Researcher: A loop tryptophan stands out on this target, a HypC/HybG/HupF family hydrogenase formation chaperone from Vogesella.

The target sequence is: MCMGTPMQVVSPGWFSARCRDRDGSLVDIDTRLLGEVAAGQWLLVFTGAARELLDDTRAAHILAAITALEAALAGHYQPEQHFADLHHREPQLPPHLQALLTPTPPSS

The starting antibody Fv is: VH: QITLKESGPTLVKPTQTLTLTCTFSGFIMNTAMISISWIRQPPGKALEWLALILGRDDKANNPSLKSRLTVTKDTSKNQVVLTMTNMDPVDTATYYCARFDEFIGFDYWGQGTLVTVSS VL: DIQMTQSPSSLSTSVGDRVTITCRASQGVDKYLAWYQQKPGKAPKLLIYEADTLQSGVASRFSGSGSGTDFTFTISSLQPEDVATYFCQQLDKKHLTFGQGTKLEIK

Modeller: Every structure here is computed, and the effects on binding are predicted from those structures rather than measured. Numbering is sequential along each chain. HC and LC mark the antibody's heavy and light chains, and unmarked residues, such as that tryptophan, W14, belong to the target.

Researcher: What do HC R56F in CDR-H2 and LC L96A in CDR-L3 do?

Modeller: The starting design has no reliable placement, so the old contacts are unknown. The pair is expected to enhance affinity, and this mutant becomes the parent, the design that further replacements build on. HC F56 rests against R32 and LC A96 against W14. Removing a positive charge near R32 may help, as may making room for W14, but the effects cannot be separated.

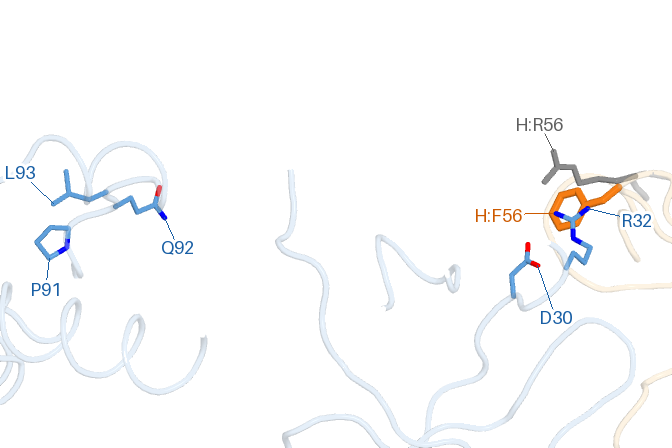
HC R56F is shown with target D30 and R32, with the old side chain gray, the new one orange and target residues blue. Throughout, dashed lines are the polar contacts of just the one model drawn; the description keeps to bonds found in a majority of the models.

Researcher: How about HC F56Y with LC E50V in CDR-L2?

Modeller: HC F56 touches R32, and LC E50 forms a salt bridge with R18. Predicted affinity is about the same, so the parent stays. Tyrosine keeps the R32 contact, while valine has no stable partner. Either ring seems to suit the arginine's flat face, and the salt bridge appears dispensable.

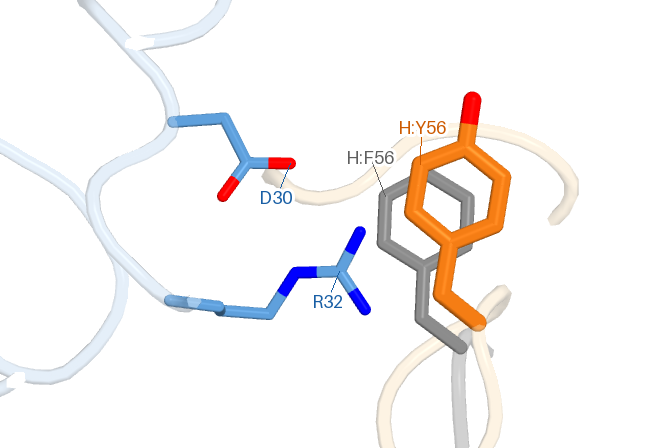
HC F56Y appears beside target D30 and R32.

Researcher: And HC L54F with HC E102F?

Modeller: HC L54, in CDR-H2, lies against F15. HC E102, in CDR-H3, fits along G13 to S16, hydrogen bonding to the backbone of W14, F15 and S16 and to the S16 side chain. The mutant is expected to reduce affinity sharply. No dependable complex emerges, plausibly because phenylalanine cannot make those bonds.

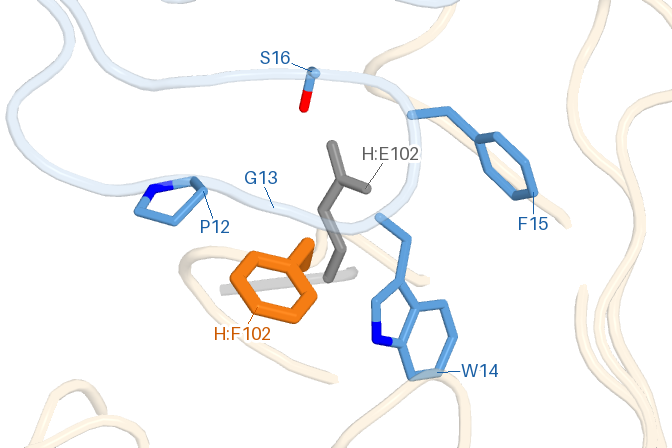
HC E102F is drawn with target P12 through S16.

Researcher: What follows from HC L52M, HC A60Y and HC F103L?

Modeller: In CDR-H2, HC L52 touches W14 and F15, and HC A60 touches W14. HC F103, in CDR-H3, covers S11, G13, A17 and R18. Reduced affinity is expected. Methionine keeps only W14, tyrosine shifts to F15, and leucine reaches just S11 and R18. Framework residue HC W49 also loses W14, and HC D58 loses F15, suggesting a generally looser fit around the loop.

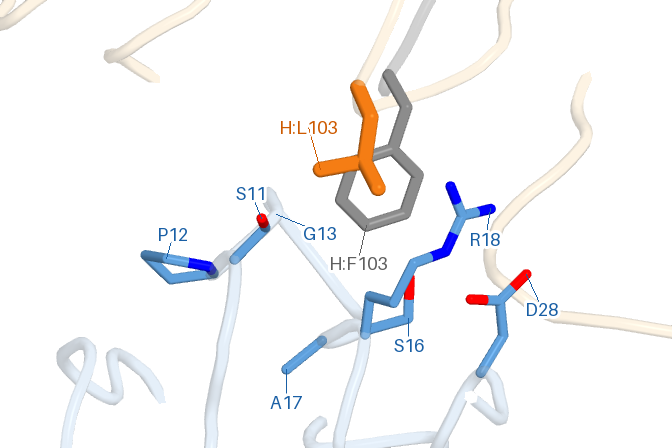
HC F103L is shown among target S11, G13, A17 and R18.

Researcher: What about HC L54D, HC E102Q and LC K94Y?

Modeller: HC L54 meets F15, and HC E102 bonds to the loop backbone. LC K94, in CDR-L3, lies against W14 and F15 and hydrogen bonds to the W14 backbone. A large reduction in affinity is expected, with no trustworthy placement. Glutamine lacks the charge that attracts backbone NH groups, and aspartate is a poor partner for a phenyl ring, though any of the three replacements could contribute.

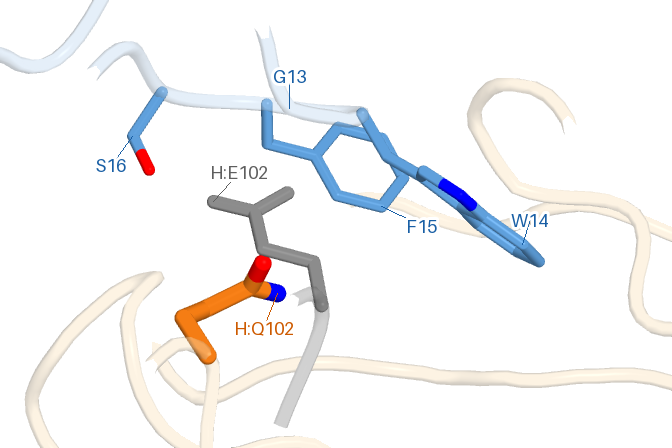
HC E102Q is laid onto the parent's pose beside target G13 through S16.

Researcher: Suppose HC L52F comes with HC F56W.

Modeller: HC L52 sits against W14 and F15, and HC F56 against R32. These replacements are expected to reduce affinity. The new contacts are uncertain, but both side chains grow, so crowding is one possible cause.

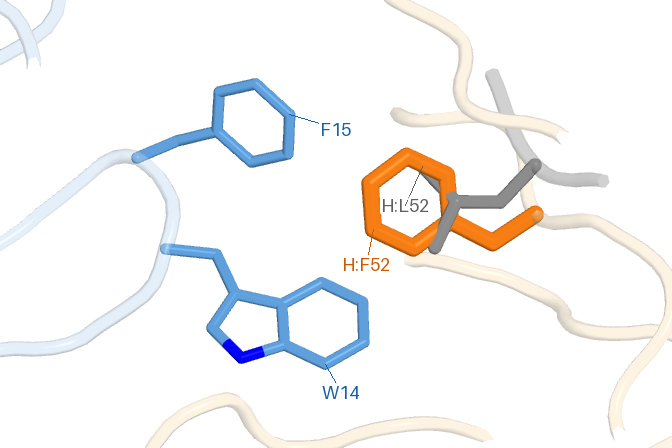
HC L52F appears with target W14 and F15.

Researcher: What of HC M33S and LC Y32F, in each chain's first CDR?

Modeller: HC M33 touches S16, while LC Y32 contacts and hydrogen bonds to S11. Enhanced affinity is expected, making this the new parent. Serine only grazes S16 and D28, and phenylalanine brushes P12. However, HC A32 gains contact with D30 and HC F103 with D28, so the benefit may come indirectly from neighbours settling against the target strand.

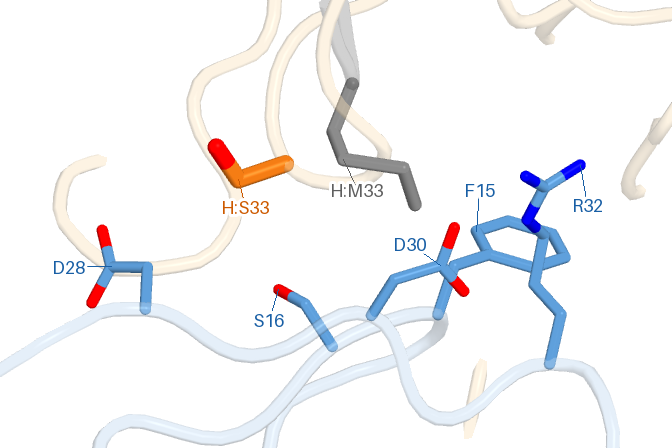
HC M33S is drawn near target S16, D28 and D30.

Researcher: How does HC E102L fare with HC F103Y?

Modeller: HC E102 bonds to the backbone from W14 to S16, and HC F103 now contacts G13, A17, R18 and D28. The pair is expected to reduce affinity greatly, and the antibody cannot be placed reliably. Leucine's inability to accept hydrogen bonds is a likely cause, although the added tyrosine hydroxyl may also matter.

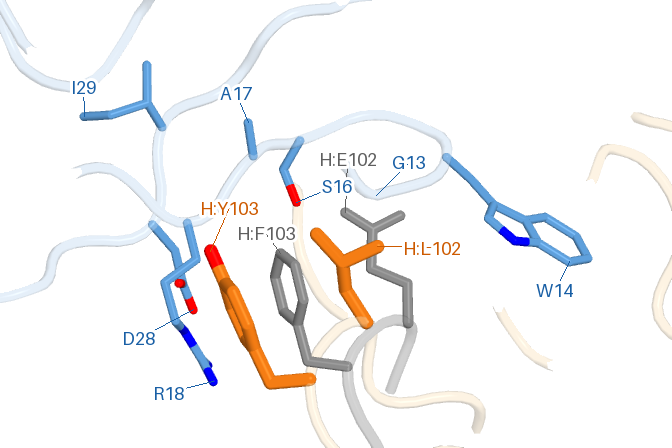
HC E102L and HC F103Y are overlaid on the parent's pose with target W14, S16, R18 and D28.

Researcher: And HC L54N with LC L91S and LC H95T in CDR-L3?

Modeller: HC L54 touches F15, LC L91 hydrogen bonds to W14 through its own backbone, and LC H95 skims W14. Little change in affinity is expected, and the parent is kept. Asparagine only brushes F15, and threonine still skims W14. Serine retains the backbone bond and adds packing against W14, while LC F32 settles onto P12. Small gains and losses may cancel.

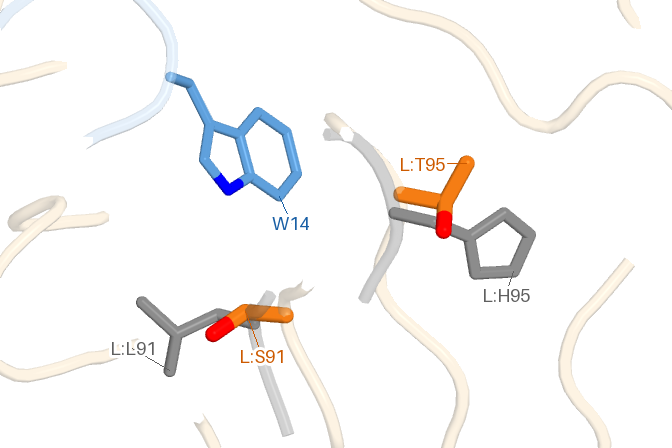
LC L91S and LC H95T are shown with target W14.

Researcher: What happens with HC E102T and HC F103Q?

Modeller: The parent's glutamate bonds to the loop, and its phenylalanine spans G13, A17, R18 and D28. Affinity is expected to fall steeply. There is no credible arrangement to inspect, but threonine is short and neutral and glutamine has no ring, so both bonding and packing probably suffer.

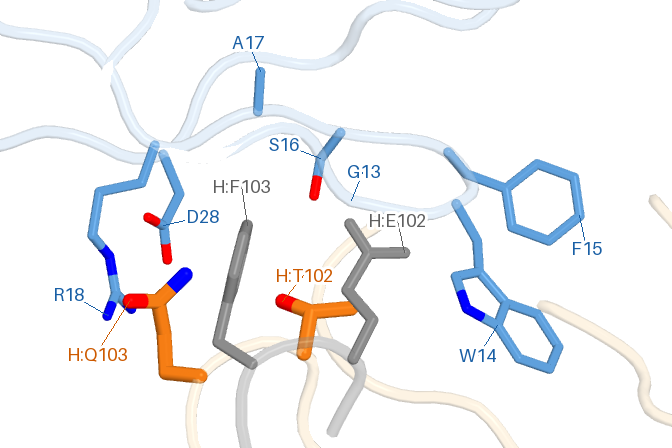
HC E102T and HC F103Q are superimposed on the parent's pose beside target G13 through R18.

Researcher: Consider HC S33R, LC F32Y and LC L91S.

Modeller: HC S33 grazes S16 and D28, LC F32 brushes P12, and LC L91 makes its backbone bond to W14. This mutant is expected to enhance affinity, and all three replacements pass into the parent. HC R33 forms a salt bridge with D28, despite the like charge of R18 nearby, while HC F103 loses D28. The restored LC Y32 rests on P12 and bonds to its backbone, and LC S91 again adds W14 packing. The new polar pairings plausibly outweigh the costs, though none is isolated.

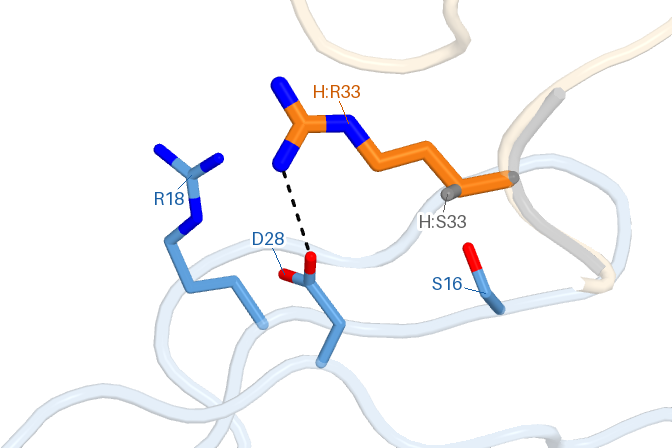
HC S33R appears among target S16, R18 and D28.

Researcher: What do HC F100Y and HC F103G do in CDR-H3?

Modeller: HC F100 touches W14, and HC F103 covers S11, G13, A17 and R18. Greatly reduced affinity is expected. Tyrosine keeps W14, but glycine makes no lasting contact. HC A60 loses W14 and LC Y32 its P12 bond, although HC R33 gains packing against D28 and LC E50 a bond to S11. Losing the broad ring of HC F103 seems the likeliest cause.

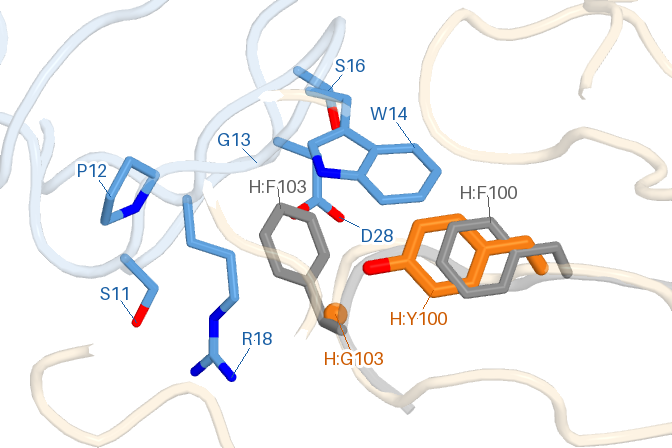
HC F103G and HC F100Y are drawn with target S11, G13, W14 and R18.

Researcher: How about HC F56Y paired with LC Y32N?

Modeller: HC F56 lies against R32, and LC Y32 touches and bonds to P12. Affinity is expected to stay roughly level, so neither is adopted. Tyrosine again keeps R32, asparagine finds no steady partner, and HC F103 picks up S16. The P12 contact therefore looks nonessential.

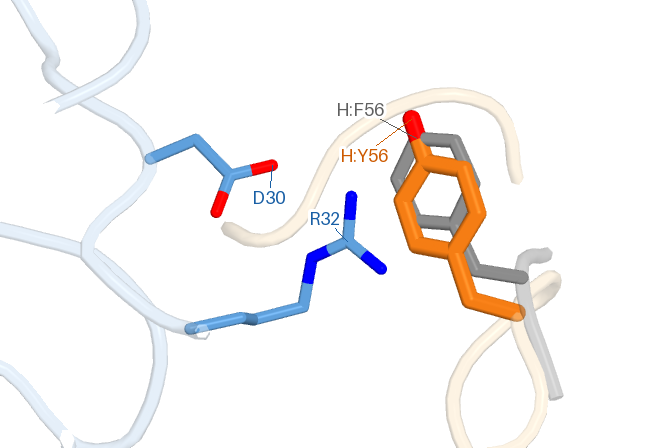
HC F56Y is shown next to target D30 and R32.

Researcher: And HC E102D with HC F103M?

Modeller: HC E102 bonds to the backbone from W14 to S16 and to the S16 side chain, while HC F103 covers S11, G13, A17 and R18. No appreciable change in affinity is expected, and the parent stands. Aspartate preserves all those hydrogen bonds, which suggests that the carboxylate matters more than side-chain length. Methionine retains A17 and R18. LC Y32 loses its P12 bond, but LC E50 bonds to S11 and LC K93 forms a salt bridge with E36, perhaps compensating.

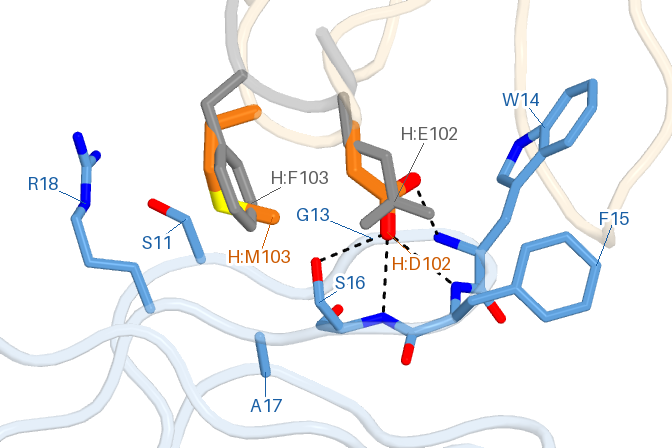
HC E102D and HC F103M appear with target S11 and G13 through R18.

Researcher: What about HC L52E, HC E102Y and LC K94I?

Modeller: HC L52 touches W14, HC E102 holds the loop backbone, and LC K94 lies along W14 and F15. Together the replacements are expected to reduce affinity severely, leaving the pose unresolved. A likely reading is that a carboxylate is lost where it has bonding partners and introduced where the surface is nonpolar.

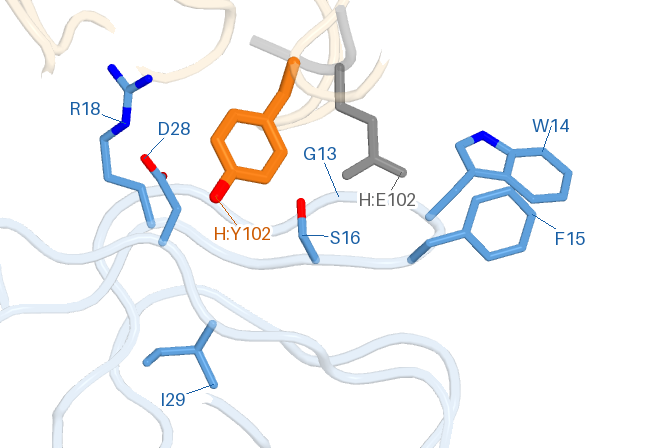
HC E102Y is drawn beside target G13 through S16, R18 and D28.

Researcher: Take HC L54I, HC E102I and HC F103Y.

Modeller: The old residues meet F15, the loop backbone and the patch around A17 and R18, respectively. The expected loss of affinity is large, and no convincing complex forms. Two replacements are chemically mild, which points toward the missing carboxylate without proving it responsible.

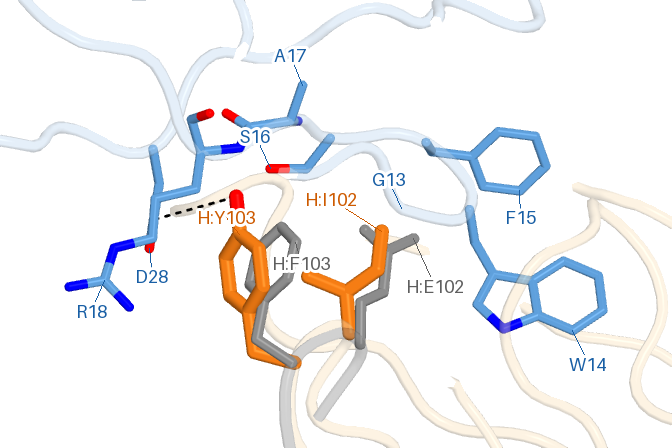
HC E102I and HC F103Y are shown with target G13 through R18.

Researcher: What comes of HC F103I with LC K94V?

Modeller: HC F103 spans S11, G13, A17 and R18, and LC K94 flanks W14 and F15. This pair is expected to reduce affinity markedly. The placement is unreliable even with HC E102 intact. Both new side chains are shorter and branch near the backbone, so they may fail to reach across these surfaces.

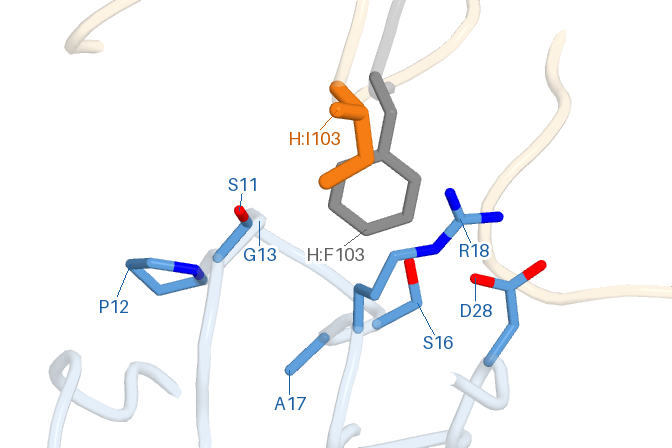
HC F103I appears among target S11, G13, A17 and R18.

Researcher: And HC L52Y, HC F56N and LC K94I?

Modeller: HC L52 contacts W14, HC F56 contacts R32, and LC K94 contacts W14 and F15. Much lower affinity is expected. With no dependable structure, the cause is uncertain: tyrosine may crowd W14, asparagine offers R32 no ring, and isoleucine lacks lysine's flexible reach.

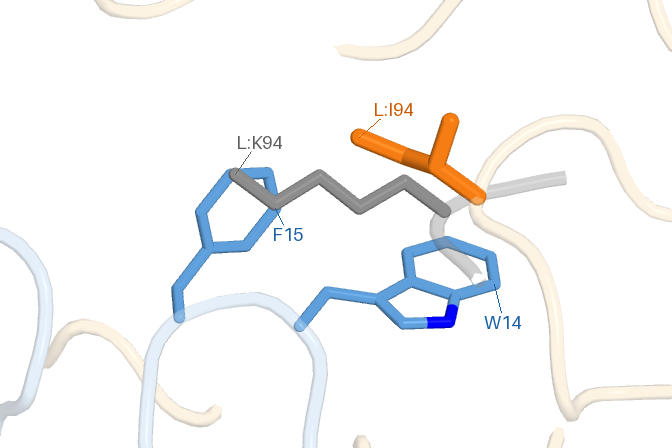
LC K94I is drawn with target W14 and F15.

Researcher: Which design comes out best overall?

Modeller: It is the parent carrying HC M33R, HC R56F, LC L91S and LC L96A relative to the start. Its interface is modelled with confidence, and the combination is expected to enhance affinity greatly.

Its sequence is: VH: QITLKESGPTLVKPTQTLTLTCTFSGFIMNTARISISWIRQPPGKALEWLALILGFDDKANNPSLKSRLTVTKDTSKNQVVLTMTNMDPVDTATYYCARFDEFIGFDYWGQGTLVTVSS VL: DIQMTQSPSSLSTSVGDRVTITCRASQGVDKYLAWYQQKPGKAPKLLIYEADTLQSGVASRFSGSGSGTDFTFTISSLQPEDVATYFCQQSDKKHATFGQGTKLEIK

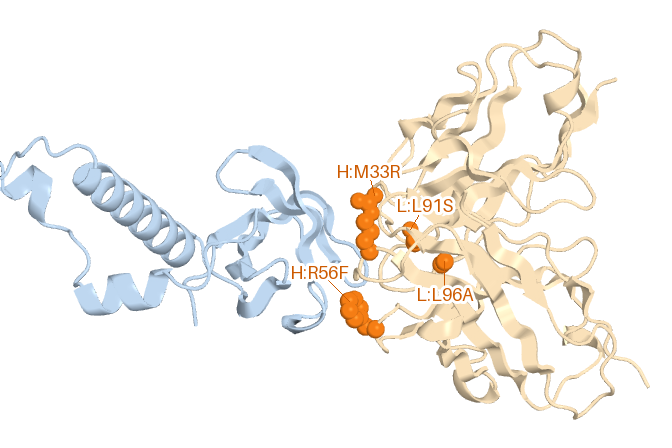
The whole complex shows the target in pale blue and the binder in pale orange, with side chains that differ from the start as orange spheres.

Researcher: What does this target want from a binder?

Modeller: The predictions favor enclosing W14 while bonding to the backbone of its loop. That calls for a carboxylate at HC 102, either glutamate or aspartate, beside a broad or flexible hydrophobic residue at HC 103, such as phenylalanine or methionine. HC W49, HC L52, HC A60 and HC F100 surround the tryptophan, together with the small LC S91 and LC A96 and the long LC K94, while HC L54 meets F15. Further out, the favored design offers R32 a phenyl ring at HC 56 and a salt bridge from HC D58, and pairs D28 with HC R33. The LC Y32 and LC E50 contacts appear more forgiving.

The predictions disfavor neutral residues at HC 102, glycine at HC 103, aromatic or charged residues at HC 52, and branched or aromatic residues at LC 94. All of these come with other replacements, so each warning is an inference, with the carboxylate at HC 102 the best supported preference.